Mutating a nanobody against a Bacteroidota endonuclease

The target is an endonuclease from Bacteroidota, or possibly one domain of it: MDIFVYILFSIKDDDRFEFGFASDLETRIKAHNQGLSPLTKNFRPWKLFATKKVETRSQAAIMVKDLRRMKSKDGMVIYMLQNDFVVSKE

The starting nanobody, numbered sequentially along its chain, is: EVQLQESGGGLVQAGGSLRLSCAASGSTSDINVMGWYRQAPGKQREVVAVIIRGTIIFYVDSVKGRFTISRDNAKNTVYLQMNSLKPEDTAVYYCNVRSLGDGYTEEWGKGTLVTVSS

Predicted complex (target, then binder):
């Protein structure tokens, strides 16, 4: 089963990003947009910005930790470019 | 298939300006990341400026305030206006595009040399 590291952006606040991983991206994004996570509910709606397919949950967890440490949009952008993230259409 | 054509490099004195251009042709509708990278002698290729989905712009710290990236959607062309050039800006500059067509695709230009003399 494929595991995806994801980057979401808030439509309400386009400088706000959320990072995570899931095997089912569509279901995970719906959960955030339904308000099922206290950390993300106040900045709904969320849209997919970028993904990276990885082999293991351990790899995914490391990448999410790295993304959360970036502290800025610039750091996030550098990280995703260096790690060949696939940028979402539109 | 995407083909890239770079232009605008050359020799310039410190403090001068150059404008790099990169025209993309072929299957360009899926291109959502365009940018400029550079490689100085003996160094790894580094990102200079990137425009993502036409809205998010990134610059490496050393060029902020001096370089401006822009995109002409009608011509599928990305530009790098380089002002207040310094000798440390000397490098081969590469255009890069990425798309999500049938999977991940990436194309690089052949590079254009920028030499900044003191």
């Amino acid at each position: 089963m494929d595991i995806f590291v994801y980057i979401l952006f808030s439509i309400k606040d386009d400088d706000r990003f959320e990072f995570g991983f899931a095997s089912d991206l569509e279901t995970r994004i719906k959960a955030h947009n339904q308000g099922l996570s206290p950390l993300t509910k106040n900045f709904r709606p969320w849209k997919l910005f970028a993904t990276k397919k990885v082999e293991t949950r351990s790899q995914a967890a490391i990448m999410v930790k790295d993304l959360r440490r970036m502290k800025s949009k610039d750091g996030m952008v550098i990280y995703m470019l260096q790690n060949d993230f696939v940028v979402s259409k539109e | 298939e995407v083909q890239l054509q770079e232009s605008g490099g050359g020799l310039v004195q410190a403090g001068g300006s150059l404008r790099l251009s990169c025209a993309a042709s072929g299957s360009t509708s899926d291109i959502n990341v365009m940018g400029w990278y550079r490689q100085a002698p003996g160094k790894q290729r580094e990102v200079v400026a990137v425009i993502i989905r036409g809205t998010i712009i990134f610059y490496v710290d050393s060029v902020k305030g001096r370089f401006t990236i822009s995109r002409d959607n009608a011509k599928n062309t990305v530009y790098l206006q380089m002002n207040s050039l310094k000798p440390e800006d000397t490098a081969v500059y590469y255009c890069n595009v990425r798309s999500l067509g049938d999977g991940y695709t990436e194309e690089w230009g052949k590079g254009t040399l920028v030499t900044v003399s003191s």

All structures and binding outcomes here are computed predictions, not measurements.

The first variant, F58W in the binder's CDR2, is predicted to impair binding. It enlarges an aromatic side chain, but neither the starting design nor the variant docks convincingly, so there are no contacts to explain the loss. The start remains the incumbent.

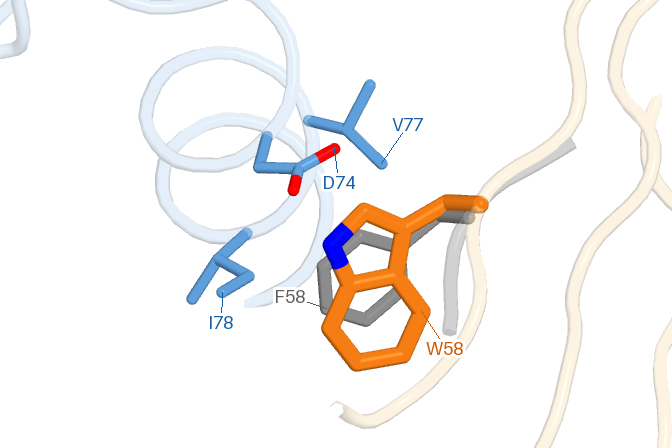
F58W near target D74, V77 and I78, with the old side chain gray, the new one orange and target residues blue. The close-ups each come from a single predicted structure, whose polar contacts are dashed; the text follows the consensus of the predictions, so the two can differ.

For this binder, I52T with R53M, both in CDR2, is predicted to hinder binding. One mutation makes a hydrophobic position polar and the other removes a positive charge. The pose stays uncertain, and their effects cannot be separated.

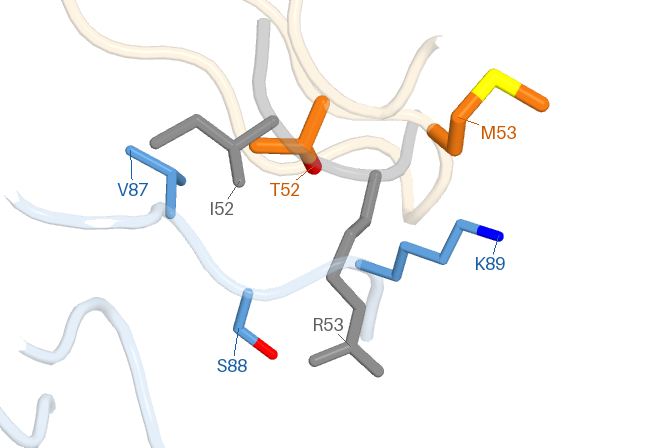
I52T and R53M near target V87, S88 and K89, with the old binder laid onto the new pose.

For binding to the target, N32D in CDR1 is predicted to be detrimental. Aspartate keeps asparagine's shape while trading a hydrogen-bond donor for a negative charge, though without a reliable pose I cannot say whether that is the cause.

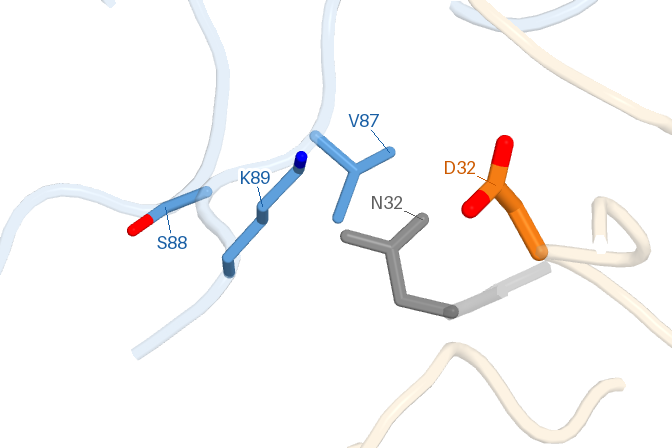
N32D near target V87, S88 and K89.

V50I in CDR2 weakens predicted binding. It adds just one carbon, and the complex is still too poorly defined to show why that matters.

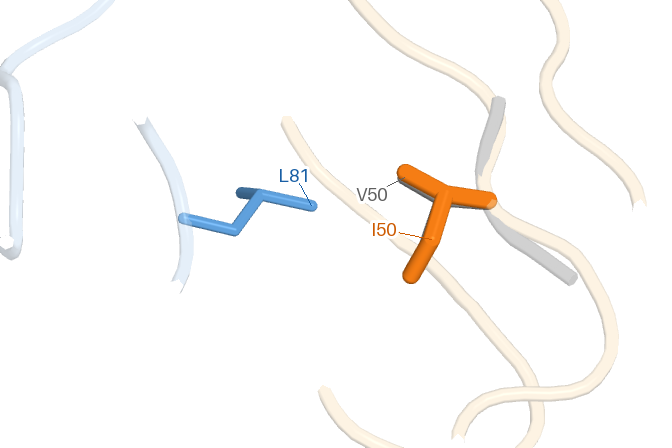
V50I near target L81.

For this binder, L100I in CDR3 is expected to help binding. A credible pose now appears, with I100 against V86 and K89 in the target's C-terminal tail. Isoleucine branches closer to the backbone than leucine, which may steady the loop in a shape that suits the tail. This variant becomes the incumbent.

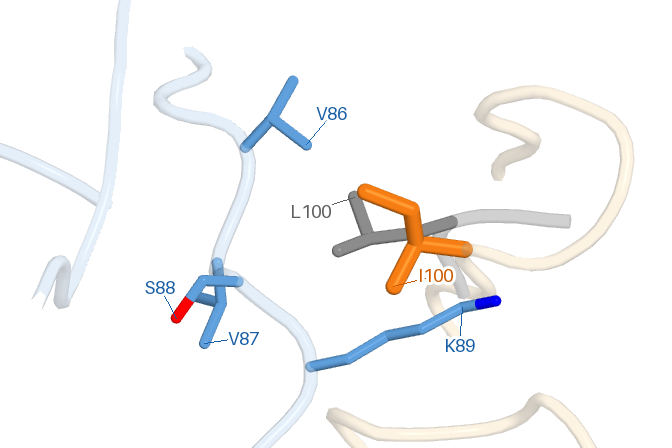
L100I near target V86, V87, S88 and K89.

For predicted binding, V50D with T55Y in CDR2 is severely detrimental. In the incumbent, V50 rests on target L81, while T55 has no lasting contact. The variant loses its defined pose. Putting a carboxylate against leucine is the likelier cause, although neither mutation is tested alone.

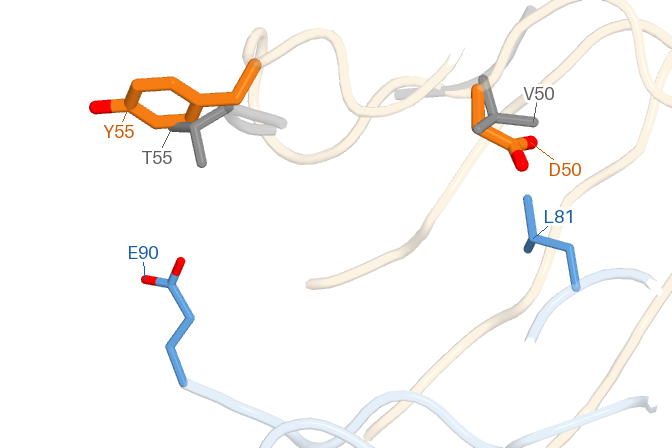
V50D and T55Y near target L81 and E90, with the variant laid onto the earlier pose.

I56V with F58L, again in CDR2, is expected to impair binding greatly. The incumbent's I56 lies against target F49, and its F58 covers D74, V77 and I78 on a target helix. Both replacements are smaller, and no reliable pose survives. Losing the ring's broad contact may contribute, but the pair does not isolate it.

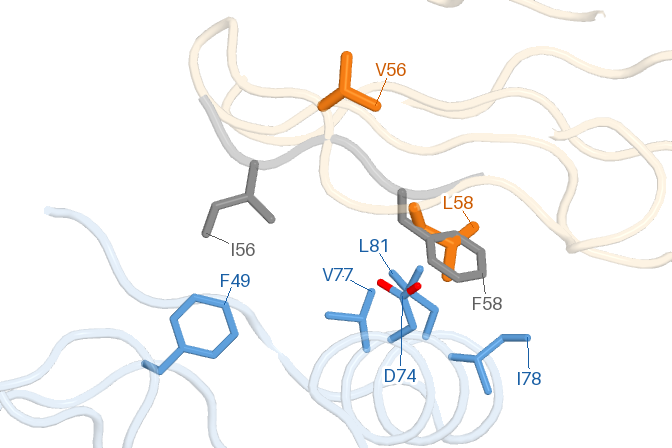
I56V and F58L near target F49, D74, V77, I78 and L81, with the variant laid onto the earlier pose.

For this binder, V33G in CDR1 with V50S in CDR2 is predicted to hinder binding badly. These valines meet target V87 and L81, respectively. Glycine and serine strip away nonpolar surface at both sites, which plausibly explains why the docking becomes uncertain.

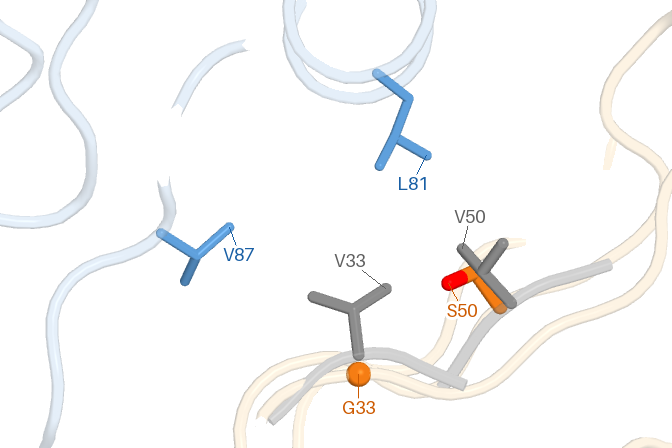
V33G and V50S near target L81 and V87.

For binding to the target, F58M with the CDR3 mutation Y104S is computed to be highly detrimental. The binder gives up one ring on the D74–I78 stretch of target helix and another on target V86, and it no longer settles into a clear pose. Either loss could be responsible.

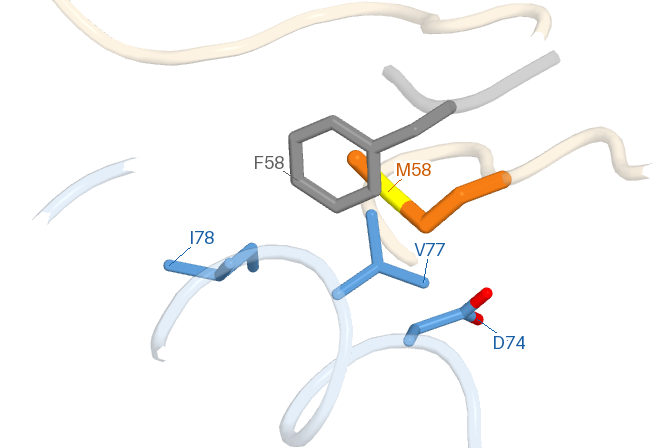
F58M near target D74, V77 and I78.

I56Q in CDR2 is predicted to improve binding greatly. Where isoleucine leaned on target F49, glutamine only grazes F49 and K73. Meanwhile, framework V47 gains contact with target L81 and Q82, and binder F58 picks up K73 while releasing I78. Binder R53 also lets go of V87. I infer that the benefit comes from the nanobody reseating itself on the helix, since glutamine itself does so little. The incumbent now carries L100I and I56Q.

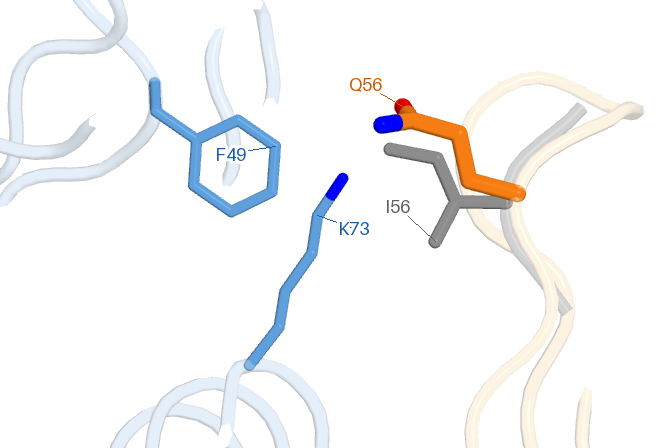
I56Q near target F49 and K73.

For this binder, R53Y in CDR2 is expected to hinder binding severely. R53 contacts target F49 and E90 and hydrogen-bonds to S88 and to the backbone of both S88 and E90. With tyrosine there, the pose is no longer dependable. The arginine's hydrogen bonds or its charge may be hard to spare in this incumbent.

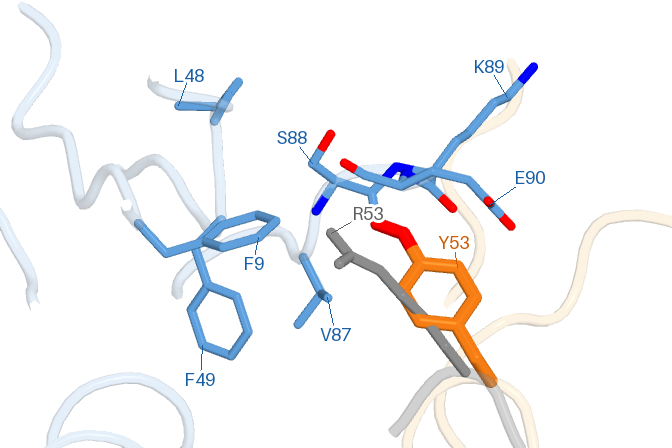
R53Y near target F49 and V87 through E90.

For predicted binding, T55R in CDR2 is detrimental. Threonine has no persistent partner, whereas arginine forms a salt bridge with target E90. That looks attractive, so the contacts do not explain the result. Binder R53 already engages E90 in the incumbent, and two nearby arginines may compete.

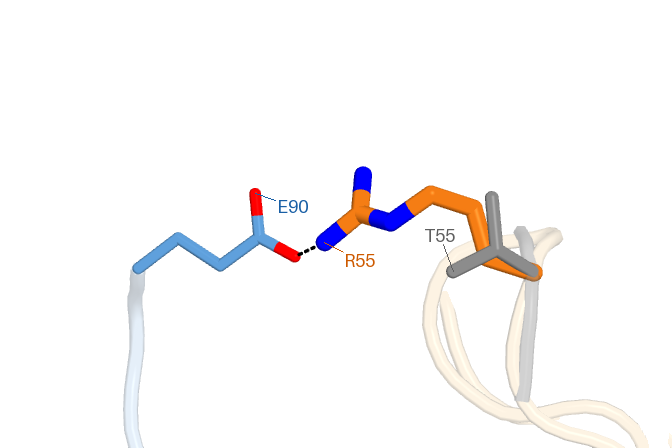
T55R near target E90.

V33F in CDR1 impairs modelled binding a great deal. Valine sits against target V87, but the ring reaches to L81 instead. Binder V60 gains contact with I78, while I52 loses V87 and N32 loses its hydrogen bonds to the backbone of V87 and S88. The extra bulk seems to pry the binder away from the tail.

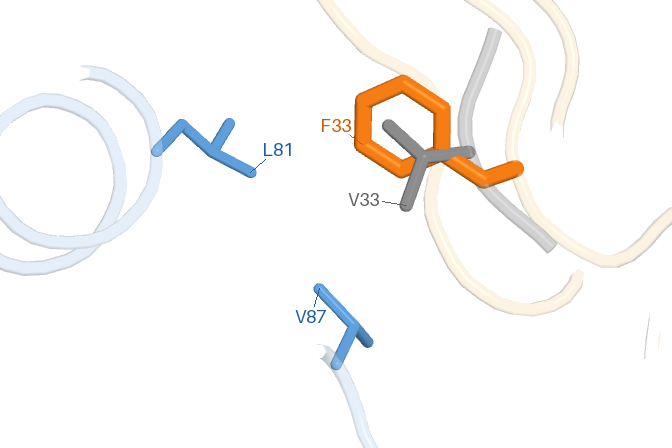
V33F near target L81 and V87.

For this binder, R53Y with D102G in CDR3 is predicted to hinder binding heavily. D102 has no stable target contact, R53's hydrogen bonds to the tail are again removed, and the docking is again unresolved. Glycine at 102 does not rescue the tyrosine.

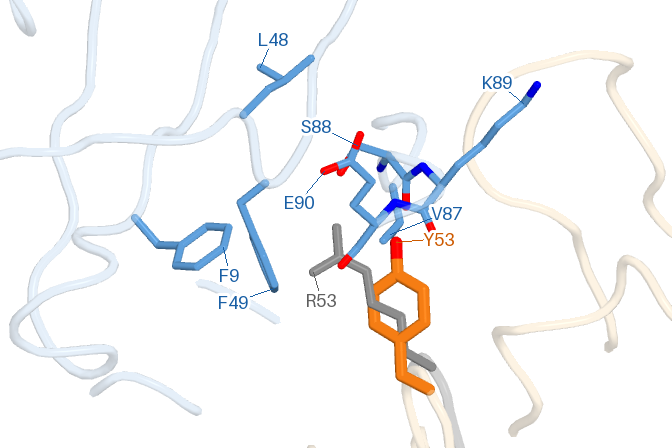
R53Y near target F49 and V87 through E90, with the variant laid onto the earlier pose.

For binding to the target, N32F in CDR1 with Y104F in CDR3 is modelled as very detrimental, and no clear pose remains. Y104F keeps the ring that meets target V86 and drops only its hydroxyl. N32F removes an amide at a position that hydrogen-bonds to the backbone of target V87 and S88, so I suspect it more, without a single mutant to confirm that.

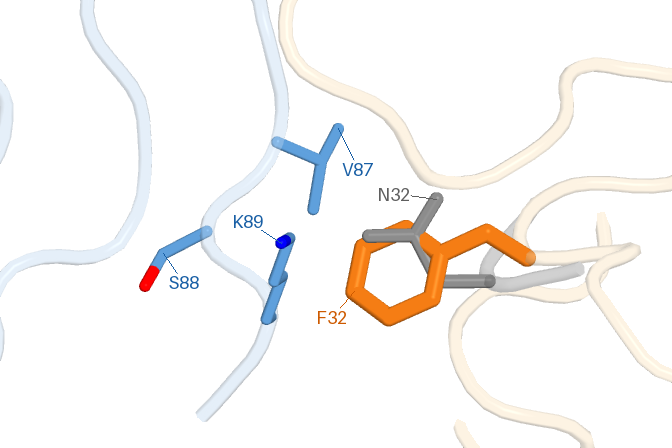
N32F near target V87, S88 and K89.

R53Y with T55R is predicted to improve binding. Y53 spreads across target F49, V87, S88, K89 and E90, keeping a hydrogen bond to the S88 backbone but giving up the arginine's others. Binder I100 gains S88, and I52 loses V87. R55, like the threonine before it, has no steady partner.

Each mutation alone fared worse than this same incumbent, so the gain belongs to the pair. Perhaps the loop prefers one positive charge near the acidic end of the tail, and moving it to 55 frees position 53 for a ring, though no direct contact demonstrates this. Both mutations join the incumbent.

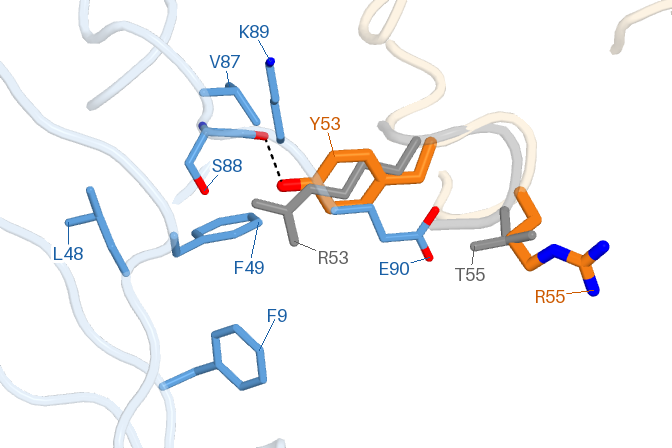
R53Y and T55R near target F49 and V87 through E90.

For this binder, V33I with Y53N is expected to hinder binding greatly. I33 still meets target V87, but N53 merely brushes S88, K89 and E90. Binder N32 loses its hydrogen bond to S88 and G101 loses its bond to K89, although I100 gains V87. Asparagine seems too short to cover the tail, but the larger residue at 33 may share the blame.

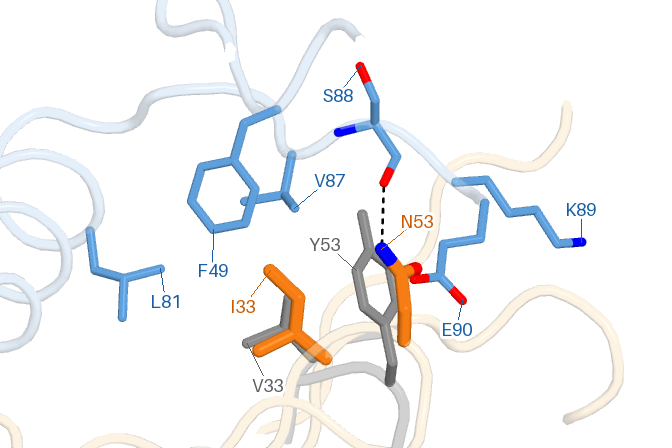
V33I and Y53N near target F49, L81 and V87 through E90.

For predicted binding, G101P in CDR3 is strongly detrimental. The glycine backbone hydrogen-bonds to target K89, which proline hardly reaches, and binder R98 also loses its bond to the backbone of L81. Proline lacks an amide hydrogen and restricts the backbone, so it likely both breaks the local bond and distorts the loop.

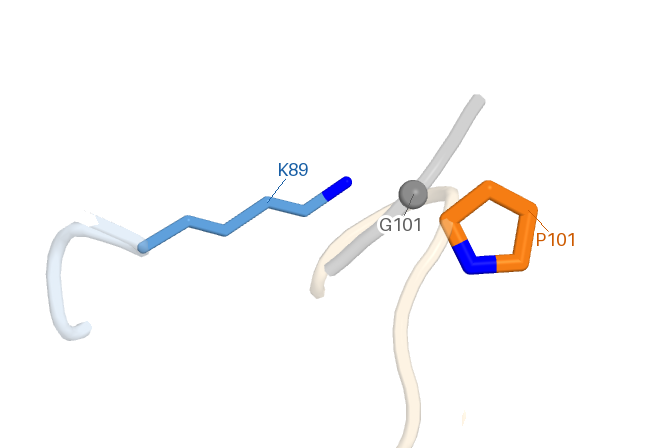
G101P near target K89.

F58D in CDR2 with R98L in CDR3 is computed to impair binding severely. F58 lies across target K73, D74 and V77, and R98 hydrogen-bonds to the backbone of L81 and F85. Aspartate would bring a like charge up to D74, and leucine's side chain cannot donate hydrogen bonds. Either could explain why the pose becomes unreliable.

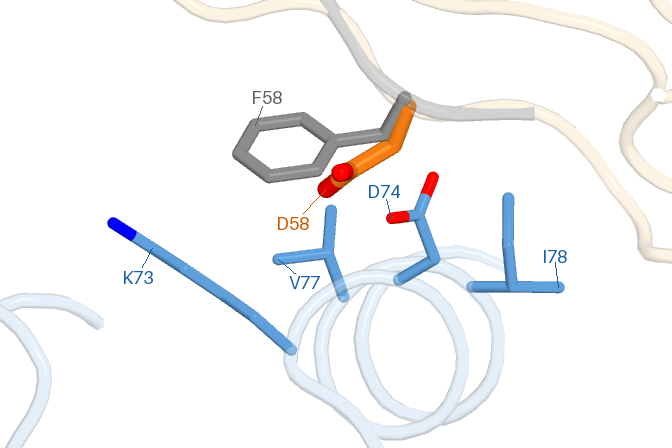
F58D near target K73, D74, V77 and I78, with the variant laid onto the earlier pose.

The best design therefore carries R53Y, T55R, I56Q and L100I. It has a well-defined modelled interface and is predicted to bind far better than the start: EVQLQESGGGLVQAGGSLRLSCAASGSTSDINVMGWYRQAPGKQREVVAVIIYGRQIFYVDSVKGRFTISRDNAKNTVYLQMNSLKPEDTAVYYCNVRSIGDGYTEEWGKGTLVTVSS

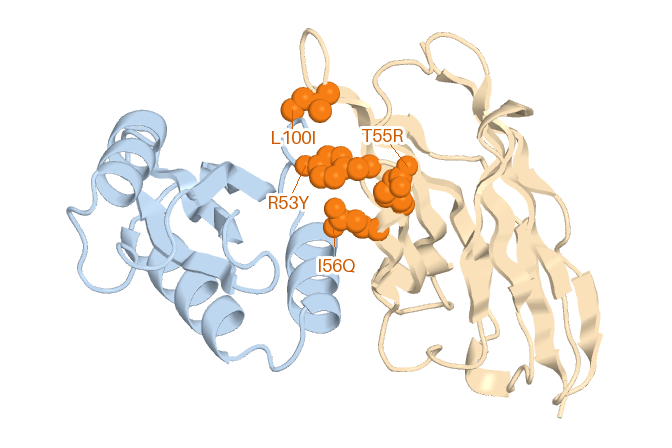
The final complex, with the target pale blue, the binder pale orange and side chains that differ from the start as orange spheres.

The predictions favor a binder that holds both the target's K73–Q82 helix and the tail beyond it. On the helix, they favor phenylalanine at binder position 58 over K73, D74 and V77, with compact valines at 47 and 50 against L81. The backbones of binder R45 and V47 hydrogen-bond to Q82, while D74 takes a backbone hydrogen bond from Y59 and a salt bridge from K64.

Along the tail, they favor polar side chains that can engage the target's backbone, N32 for V87 and S88 and R98 for L81 and F85, together with glycine at 101 for K89. The packing comes from a small V33 on V87, a ring at 104 on V86, I100 on S88 and K89, and I52 and Y53 on F49 in a neighboring target strand, with the tyrosine extending over the tail. Glutamine is preferred to isoleucine at 56, and tyrosine at 53 is favored only alongside arginine at 55.

The predictions argue against a bulky ring at 33, proline at 101, and changing just one of 53 and 55. Less directly, since those mutations came in pairs, they discourage shrinking the hydrophobic contacts or replacing them with acidic side chains.